# Design review: a minibinder for a Chloroflexota peptidase S53 activation domain

The starting binder covers a broad surface of its target, the peptidase S53 activation domain-containing protein of a Chloroflexota bacterium. That surface includes an exposed stretch of backbone, a leucine-rich helical patch edged with acidic residues, and the approach to an arginine-rich tail. The binder is an 80-residue minibinder with three helices and an N-terminal loop.

Target sequence: MATRAIGPTHPDERIELSVLLKPPRELEELEARLDQGLPPLSREEYAVRYGADPADVARVEAFARAHGLQVIESSPARRTVRLAGTAGDVAALFGTQLVEYRSDEGTRFRAPTGPIHIPDELEDVVQAVFGLDTRPVARRRALG

Starting binder: MKEITKETRKKVVKNIIITMKLMAFWVEEENKEEFEEIYEKLIKLYEQLKELVENNEEDEELISRVDKVVQRFFEIEKKV

Computed backbone of the complex, before any changes:
Amino acid sequence: MATRAIGPTHPDERIELSVLLKPPRELEELEARLDQGLPPLSREEYAVRYGADPADVARVEAFARAHGLQVIESSPARRTVRLAGTAGDVAALFGTQLVEYRSDEGTRFRAPTGPIHIPDELEDVVQAVFGLDTRPVARRRALG
Amino acid sequence: MKEITKETRKKVVKNIIITMKLMAFWVEEENKEEFEEIYEKLIKLYEQLKELVENNEEDEELISRVDKVVQRFFEIEKKV
């Protein structure tokens, strides 16, 4: 997987990312039911038991807006807040640097050059951040 | 500001696996009217899973679980 860094992501480039909130309870019981062939939760039951507290979602939304980001979509049921912002604002917010890369096939993508950090104000509610790395993933439906 | 730990990443990977298993069940058994919505979420979960695991996971048992759920995702894609 040969890739080469070609420079920093332009700080004014609009990027999208997703913030995943911590679940209110552990999911292992659900996996045990699935593995045993027992009926799983319905979509509604899953949202109730494993969805994010709407107040925590609102905290993430307000924090993101205060730092110049736009909320594209929020889903307490999936514990996800989808955001957009400039690469500069996003890199600063999550304590990383974004760099453009070129693959050996000539494909261009972006990725952080170091660890991603969670702001202290969100540490108790945010579990992960996705979308800062846009390296292509393999899909079996694609020809070629 | 706190760095995301390896332990947290593994926990997220496990949770994504479980969520993908659940959504695969919904798409196959109970929620055919909502197939396209659930399938779009499965695609997103697959992308998130690959973002976490590629070059970042050395736990062979966890990698095996990832491969298994990814195979199930690809079987669902064949039906689309």

All structures and binding changes here come from a computational model assessing predicted interfaces, and none is measured. Each design makes its changes on the baseline, the best design so far.

## 1. F25H

Binder Phe25, in helix 1, rests against target Pro40. Predicted engagement of the target by the F25H variant persists about unchanged. Histidine touches Pro40 and Leu34, while binder Leu22 lets go of Pro40. A flat ring of either kind seems to serve here. The baseline stays.

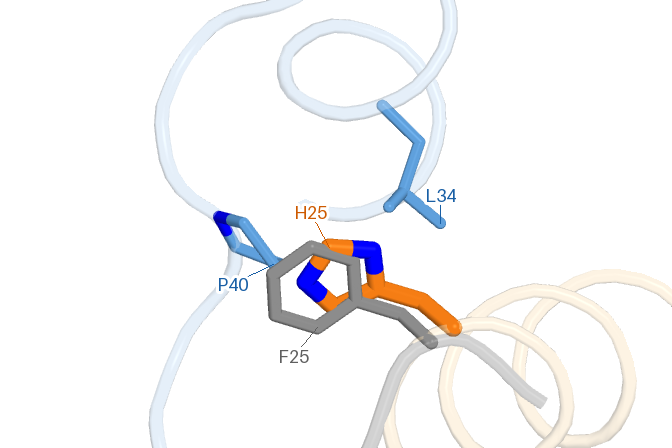
F25H beside target Leu34 and Pro40, with the old side chain gray, the new one orange and target residues blue. Dashes in these pictures mark polar contacts in a single prediction; some don't hold up in repeat predictions, and the text doesn't count them.

## 2. E37L

Binder Glu37, in helix 2, forms a salt bridge with target Arg43. With E37L on the binder, modelled affinity decreases relative to the baseline. Leucine finds no lasting partner, and the bridge from binder Glu77 to target Arg139 also disappears. Lost charge pairing is the likely cost, and the change is dropped.

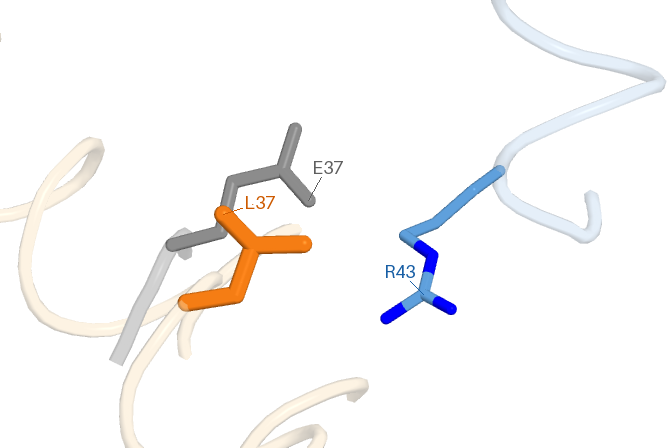
E37L with target Arg43.

## 3. I18Y

Binder Ile18, in helix 1, sits among target Leu27, Leu30 and Glu31. The predicted outcome for I18Y is a large loss of affinity. Tyrosine keeps only Glu31. Binder Thr19 gains a hydrogen bond to target Tyr46, but binder Lys11 loses its bridge to Glu28. The ring is probably too bulky to nestle against the leucines, so Ile18 stays.

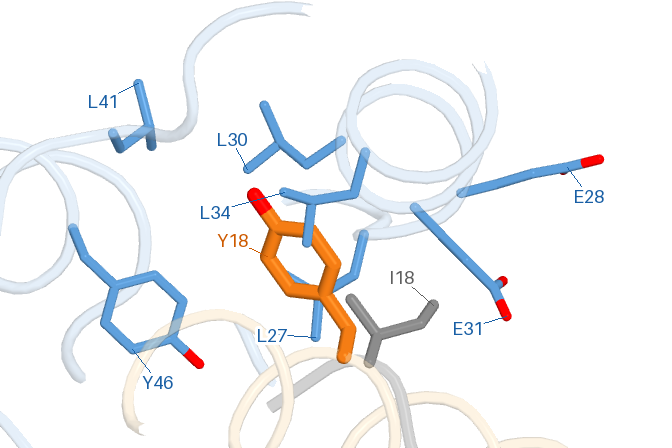
I18Y with nearby target residues, including Leu27, Leu30 and Glu31.

## 4. E3D

Binder Glu3, in the N-terminal loop, lies against target Pro115 and His117. The computed consequence of E3D is weakened binding. Aspartate hydrogen-bonds to His117, but the backbone bond between binder Ile4 and target Ile116 is lost. The shorter side chain may pull the loop out of line to reach its partner. Glu3 is retained.

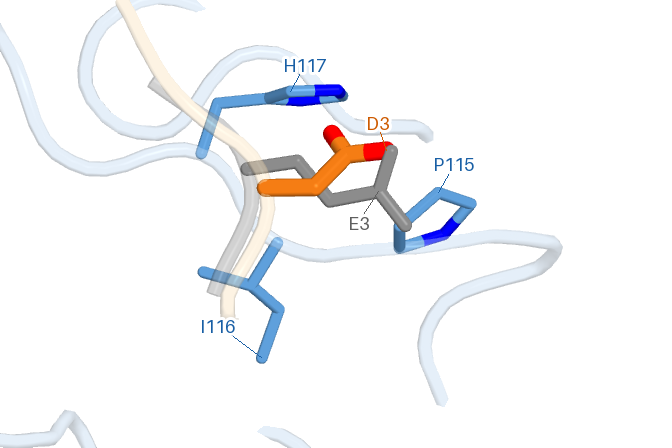
E3D with target Pro115, Ile116 and His117.

## 5. F74M + E77H

In binder helix 3, Phe74 touches target Arg140, while Glu77 bridges to Arg139 and leans on Arg141. According to the prediction, the F74M + E77H variant binds worse than the baseline. Neither new residue holds the target, and binder Tyr46 loses its hydrogen bond to Ala138 and its contact with Arg139. The grip on the tail appears to loosen, though either change could be responsible. Both are discarded.

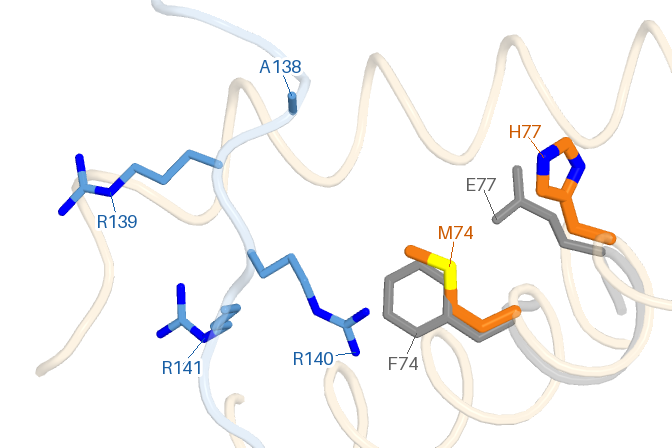
F74M + E77H beside target Ala138, Arg139, Arg140 and Arg141.

## 6. Y46L

Binder Tyr46, in helix 2, lies along target Val137, Ala138 and Arg139 and hydrogen-bonds to the Ala138 backbone. Predicted engagement of the target by the Y46L variant intensifies. Leucine itself makes no stable contact, and the binder shifts its pose.

Binder Ile4 now reaches target Ala128, Thr8 meets Gln127, and Val12 trades Ala128 for Leu20. The bridges from binder Lys21 to target Asp35 and from binder Glu34 to target Arg43 are lost. In this pose, helix 3 lies by target Arg135 and Arg78. The tyrosine may have been holding the binder in a less favorable arrangement. This design becomes the baseline.

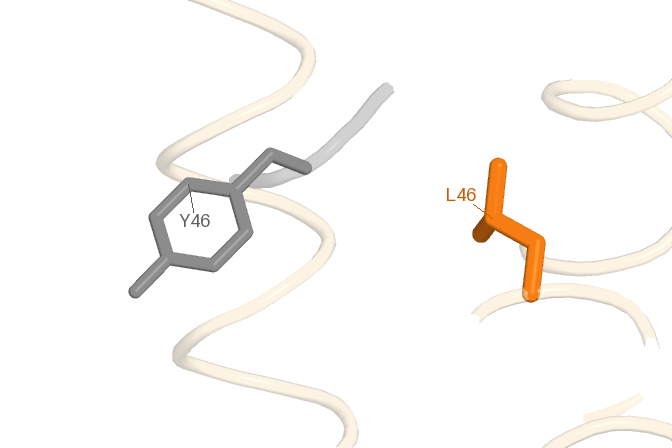
Y46L, with the old binder laid onto the new pose and no target residue close enough to draw.

## 7. K2R

Binder Lys2 makes a backbone hydrogen bond with target Ile118 and a salt bridge with Glu123. With K2R on the binder, expected affinity roughly matches the baseline. Arginine preserves both interactions, as suits another long, positive side chain. The change is not carried forward.

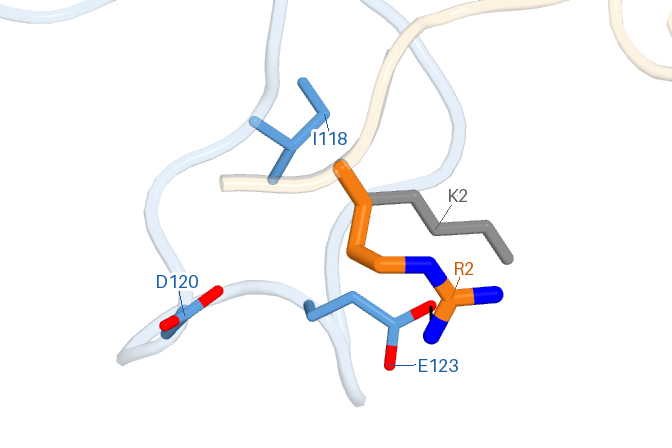
K2R with target Ile118, Asp120 and Glu123.

## 8. T8V

Binder Thr8, in helix 1, touches target Gln127. The predicted outcome for T8V is essentially no change in affinity. Valine has nearly the same shape and keeps the contact, suggesting that the hydroxyl contributes little. Elsewhere, binder Lys32 comes close to the like-charged target Arg43. Thr8 remains.

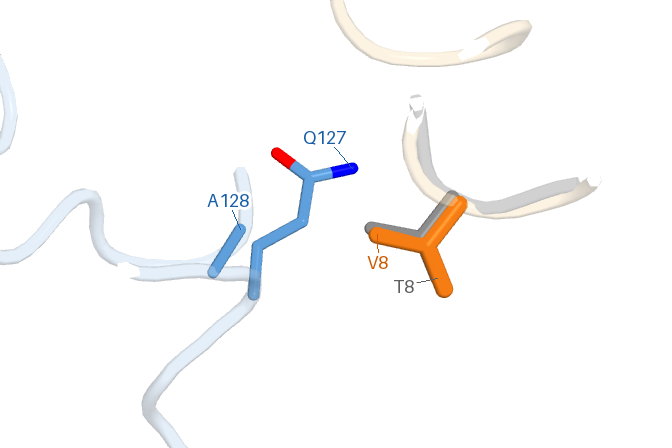
T8V with target Gln127 and Ala128.

## 9. K79M

Binder Lys79, near the end of helix 3, has no persistent contact with the target. The computed consequence of K79M is preserved binding. Methionine finds no partner either, so the position seems to matter little to the interface. The baseline is unchanged.

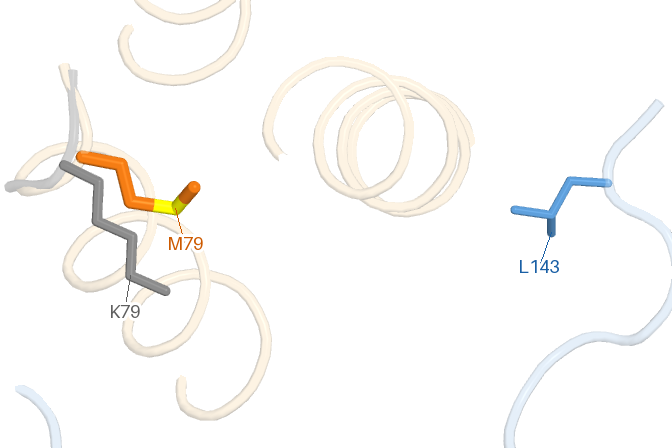
K79M with target Leu143.

## 10. E60S + E77R

In binder helix 3, Glu60 bridges to target Arg135 and Glu77 rests against target Arg78. According to the prediction, the E60S + E77R variant binds far worse than the baseline. Both contacts vanish and the pose shifts. Binder Ile4, Thr8 and Val12 lose target Ala128, Gln127 and Phe130 respectively, while binder Glu37 and Ile38 return to target Arg43. Repulsion between the new arginine and target Arg78 is plausible, but the two changes are not separated. Neither is kept.

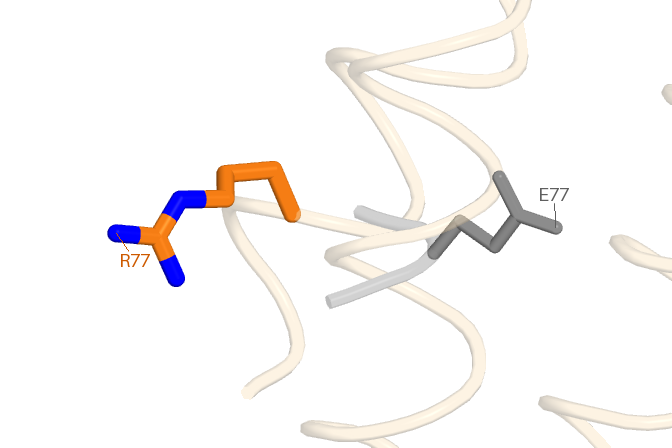
E77R, with the old binder laid onto the new pose and no target residue near enough to show.

## 11. L22V

Binder Leu22, in helix 1, contacts target Leu30, Leu34, Pro40 and Tyr46. Predicted engagement by the L22V variant stays about the same. The shorter valine reaches only Leu30, and the contacts do not explain why this costs so little. The baseline keeps Leu22.

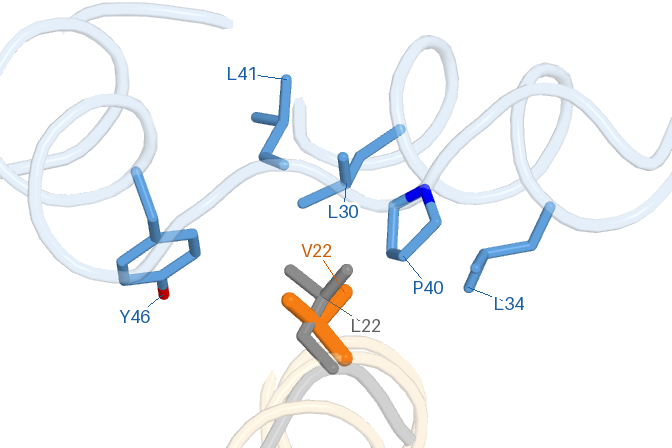
L22V among target Leu30, Leu34, Pro40, Leu41 and Tyr46.

## 12. K44E + E60P

Binder Lys44, in helix 2, has no regular target partner, while Glu60 bridges to target Arg135. With K44E + E60P on the binder, modelled affinity increases relative to the baseline. Neither new residue holds the target, so the bridge is evidently dispensable in this combination.

Binder Thr19 settles against target Tyr46 and Leu22 against Leu41, and binder Lys78 approaches the like-charged target Arg78. Binder Leu22 and Phe25 leave target Leu34, and Thr8 leaves Gln127. Proline might steady the beginning of helix 3, or glutamate might improve the charge balance, but neither can be credited alone. Both enter the new baseline.

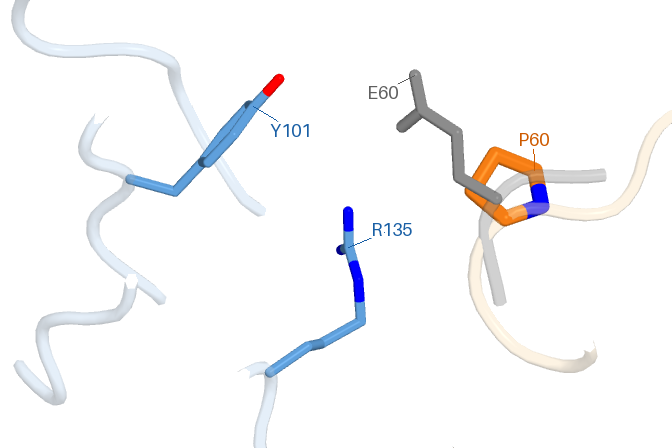
E60P with target Tyr101 and Arg135.

## 13. F74H

Binder Phe74 now lies on target Ser18, Leu20, Thr80 and Phe130. The predicted outcome for F74H is a large loss of affinity. Histidine keeps no hold on that patch, and the pose shifts. Binder Glu3 loses target His117 and Ile4 loses Ile116 and Ala128, while the starting bridges to target Asp35 and Arg43 return. A smaller, polar ring probably cannot anchor helix 3 on this largely nonpolar surface. Phe74 stays.

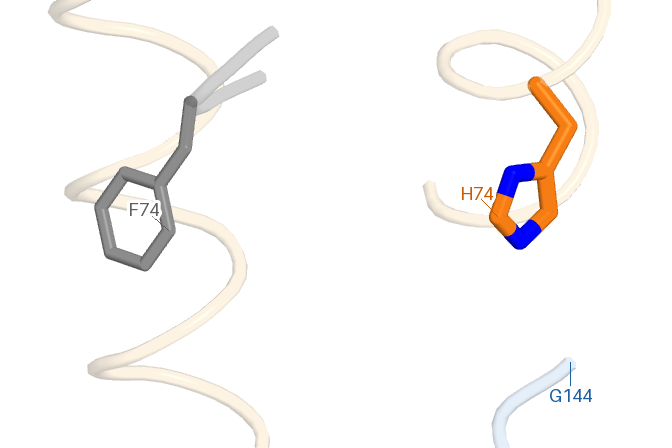
F74H, with the old binder laid onto the new pose and target Gly144 drawn.

## 14. I4L + T19I

Binder Ile4 bonds to the backbone of target Ile116 and nestles against Ile116, Ile118 and Ala128. Binder Thr19 touches and hydrogen-bonds to target Tyr46. The computed consequence of I4L + T19I is weakened binding. Leu4 keeps the old contacts, whereas Ile19 adds target Leu27 but cannot make the hydrogen bond. Binder Leu22 also loses target Leu30 and Leu41, and Lys14 loses its bridge to Glu28. This points toward position 19 without isolating it. The pair is dropped.

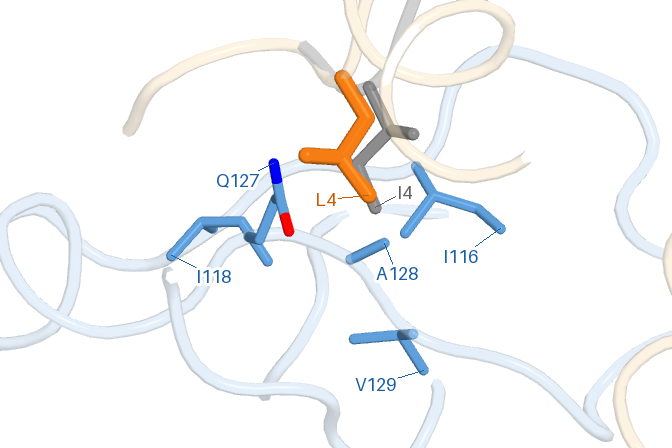
I4L with target Ile116, Ile118, Gln127, Ala128 and Val129.

## 15. E3Q + R72F

Binder Glu3 lies against target Pro115 and His117, while Arg72, in helix 3, has no lasting target contact. According to the prediction, the E3Q + R72F variant binds worse than the baseline. Glutamine keeps the same neighbors, and phenylalanine finds none. Binder Thr19 stops resting on target Tyr46, and Trp26 loses a backbone bond to target Arg43, despite small gains elsewhere along helix 1. The contacts do not show which change is responsible, and neither is kept.

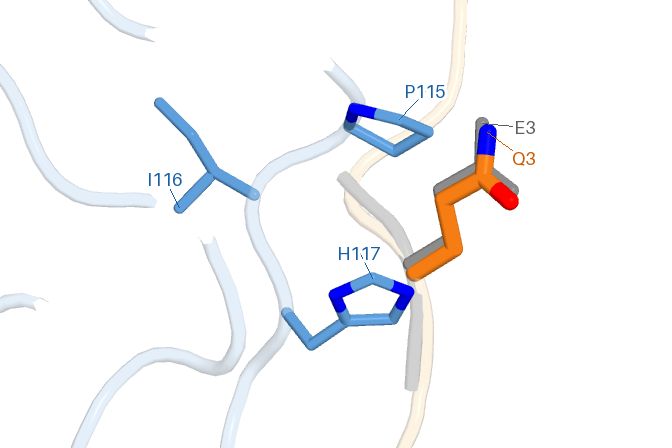
E3Q with target Pro115, Ile116 and His117.

## 16. R72L

Binder Arg72, which has no settled target partner, is now changed alone. Predicted engagement by the R72L variant wanes. Leucine reaches target Leu143 and binder Thr8 regains Gln127, so lost contacts do not explain the result. Both hydrophobic replacements at 72 appear in weaker designs, suggesting that the position favors a polar or charged residue. Arg72 remains.

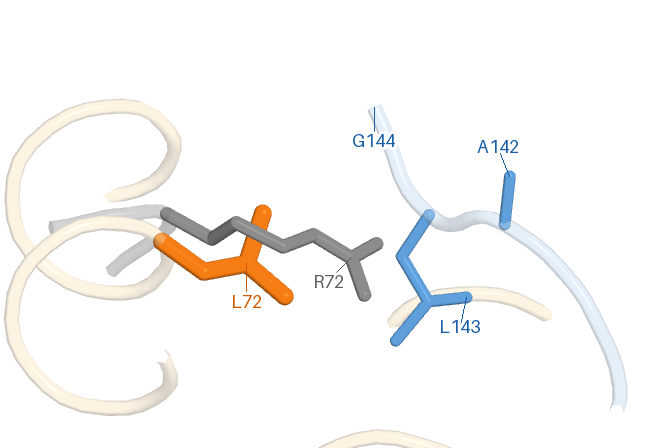
R72L with target Ala142, Leu143 and Gly144.

## 17. V12S

Binder Val12, in helix 1, contacts target Leu20, Gln127 and Phe130. With V12S on the binder, expected affinity is about level with the baseline. Serine only grazes those residues and Ala128. Binder Lys14 loses target Glu28 and Gln71 loses Phe130, while Thr8 regains Gln127 and Leu22 regains Leu34. These shifts may offset one another. The baseline stands.

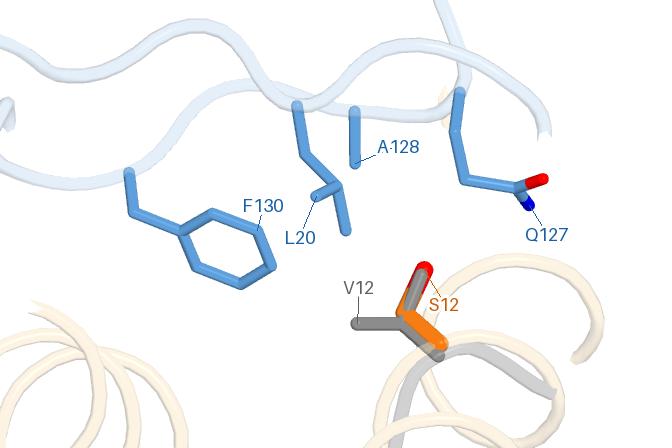
V12S with target Leu20, Gln127, Ala128 and Phe130.

## 18. E44Y + E77Q

Binder Glu44 makes no sustained target contact, and Glu77 rests against target Arg78. The predicted outcome for E44Y + E77Q is a loss of affinity. Tyrosine finds no partner and glutamine still touches Arg78, while binder Thr19 stops resting on target Tyr46. Removing negative charge may hurt beside the arginine, although the change at 44 could equally contribute. Both glutamates stay.

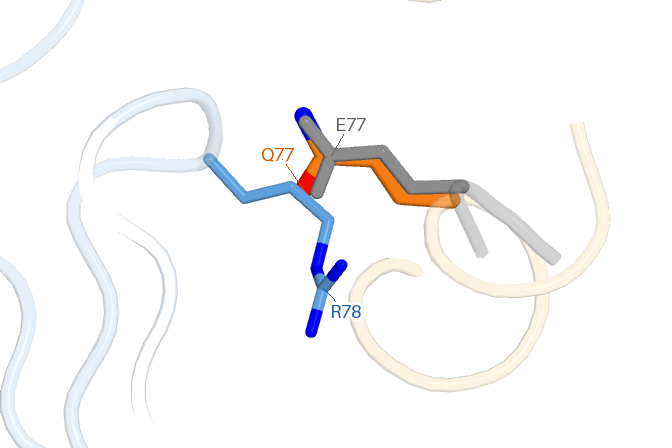
E77Q with target Arg78.

## 19. N15M + D67V

Binder Asn15, in helix 1, touches target Leu27. Binder Asp67, in helix 3, lies against target Phe130 and Asp133 and hydrogen-bonds to the Gly131 backbone. The computed consequence of N15M + D67V is greatly weakened binding. Methionine adds target Pro23 and Gln127, but valine keeps only Phe130. Among other shifts, binder Ile4 loses target Ala128, Val12 loses Leu20, and Lys11 loses Glu28. The missing hydrogen bond or crowding by methionine could each be the cause. The pair is discarded.

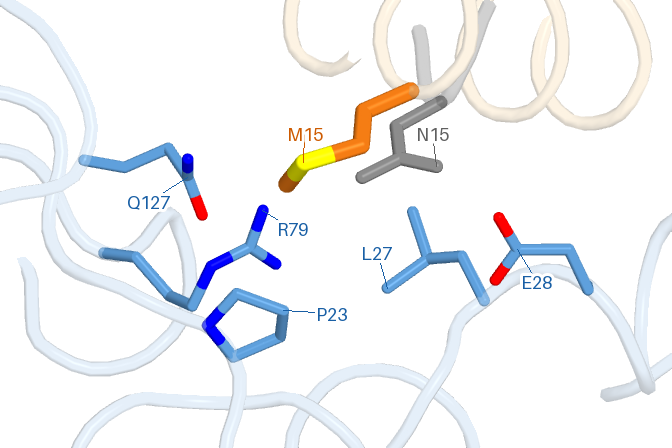
N15M with target Pro23, Leu27, Glu28, Arg79 and Gln127.

## The final design

The best design is design 12, which carries K44E + Y46L + E60P. It is predicted to bind far better than the start, with a confidently modelled interface. None of the three new side chains holds the target directly, so their benefit probably comes through the binder's shape and placement.

Final binder: MKEITKETRKKVVKNIIITMKLMAFWVEEENKEEFEEIYEKLIELLEQLKELVENNEEDPELISRVDKVVQRFFEIEKKV

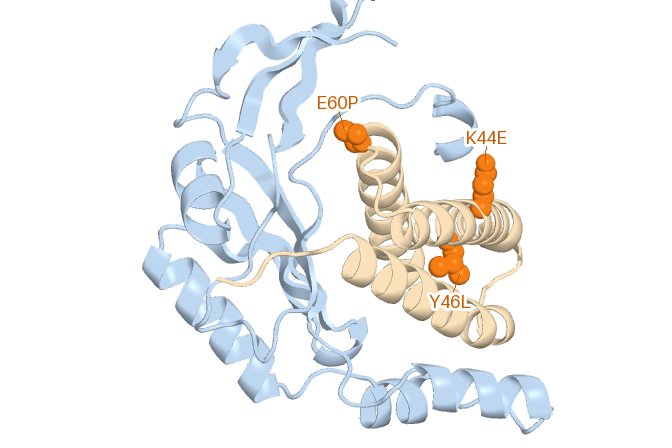
The final complex, with the target pale blue, the binder pale orange and the side chains that differ from the start as orange spheres.

## What this target wants from a binder

The predictions favor an N-terminal loop paired backbone to backbone with target Ile116 and Ile118. Binder position 2 accepts lysine or arginine, position 3 prefers glutamate to aspartate, and isoleucine at 4 covers the nonpolar side chains nearby.

In helix 1, they favor a compact hydrophobic residue at 18, against target Leu27 and Leu30, where tyrosine is costly. Binder Thr19 and Trp26 supply hydrogen bonds to target Tyr46 and Leu41, and Lys11, Lys14 and Lys21 pair with the acidic rim, though none of these is tested alone. Positions 8, 12, 22 and 25 tolerate the substitutions tried.

In helix 3, the clearest preference is for phenylalanine at 74, over target Leu20 and Phe130. Binder Asp67, bonded to the target Gly131 backbone, and Glu77, beside target Arg78, are worth keeping, although that evidence comes from paired changes.

The predictions argue against tyrosine at binder position 46, histidine at 74 and hydrophobic residues at 72. They favor keeping Leu46 with the Glu44 and Pro60 pair, in the pose where helix 3 covers target Phe130, even at the cost of salt bridges to target Asp35 and Arg43.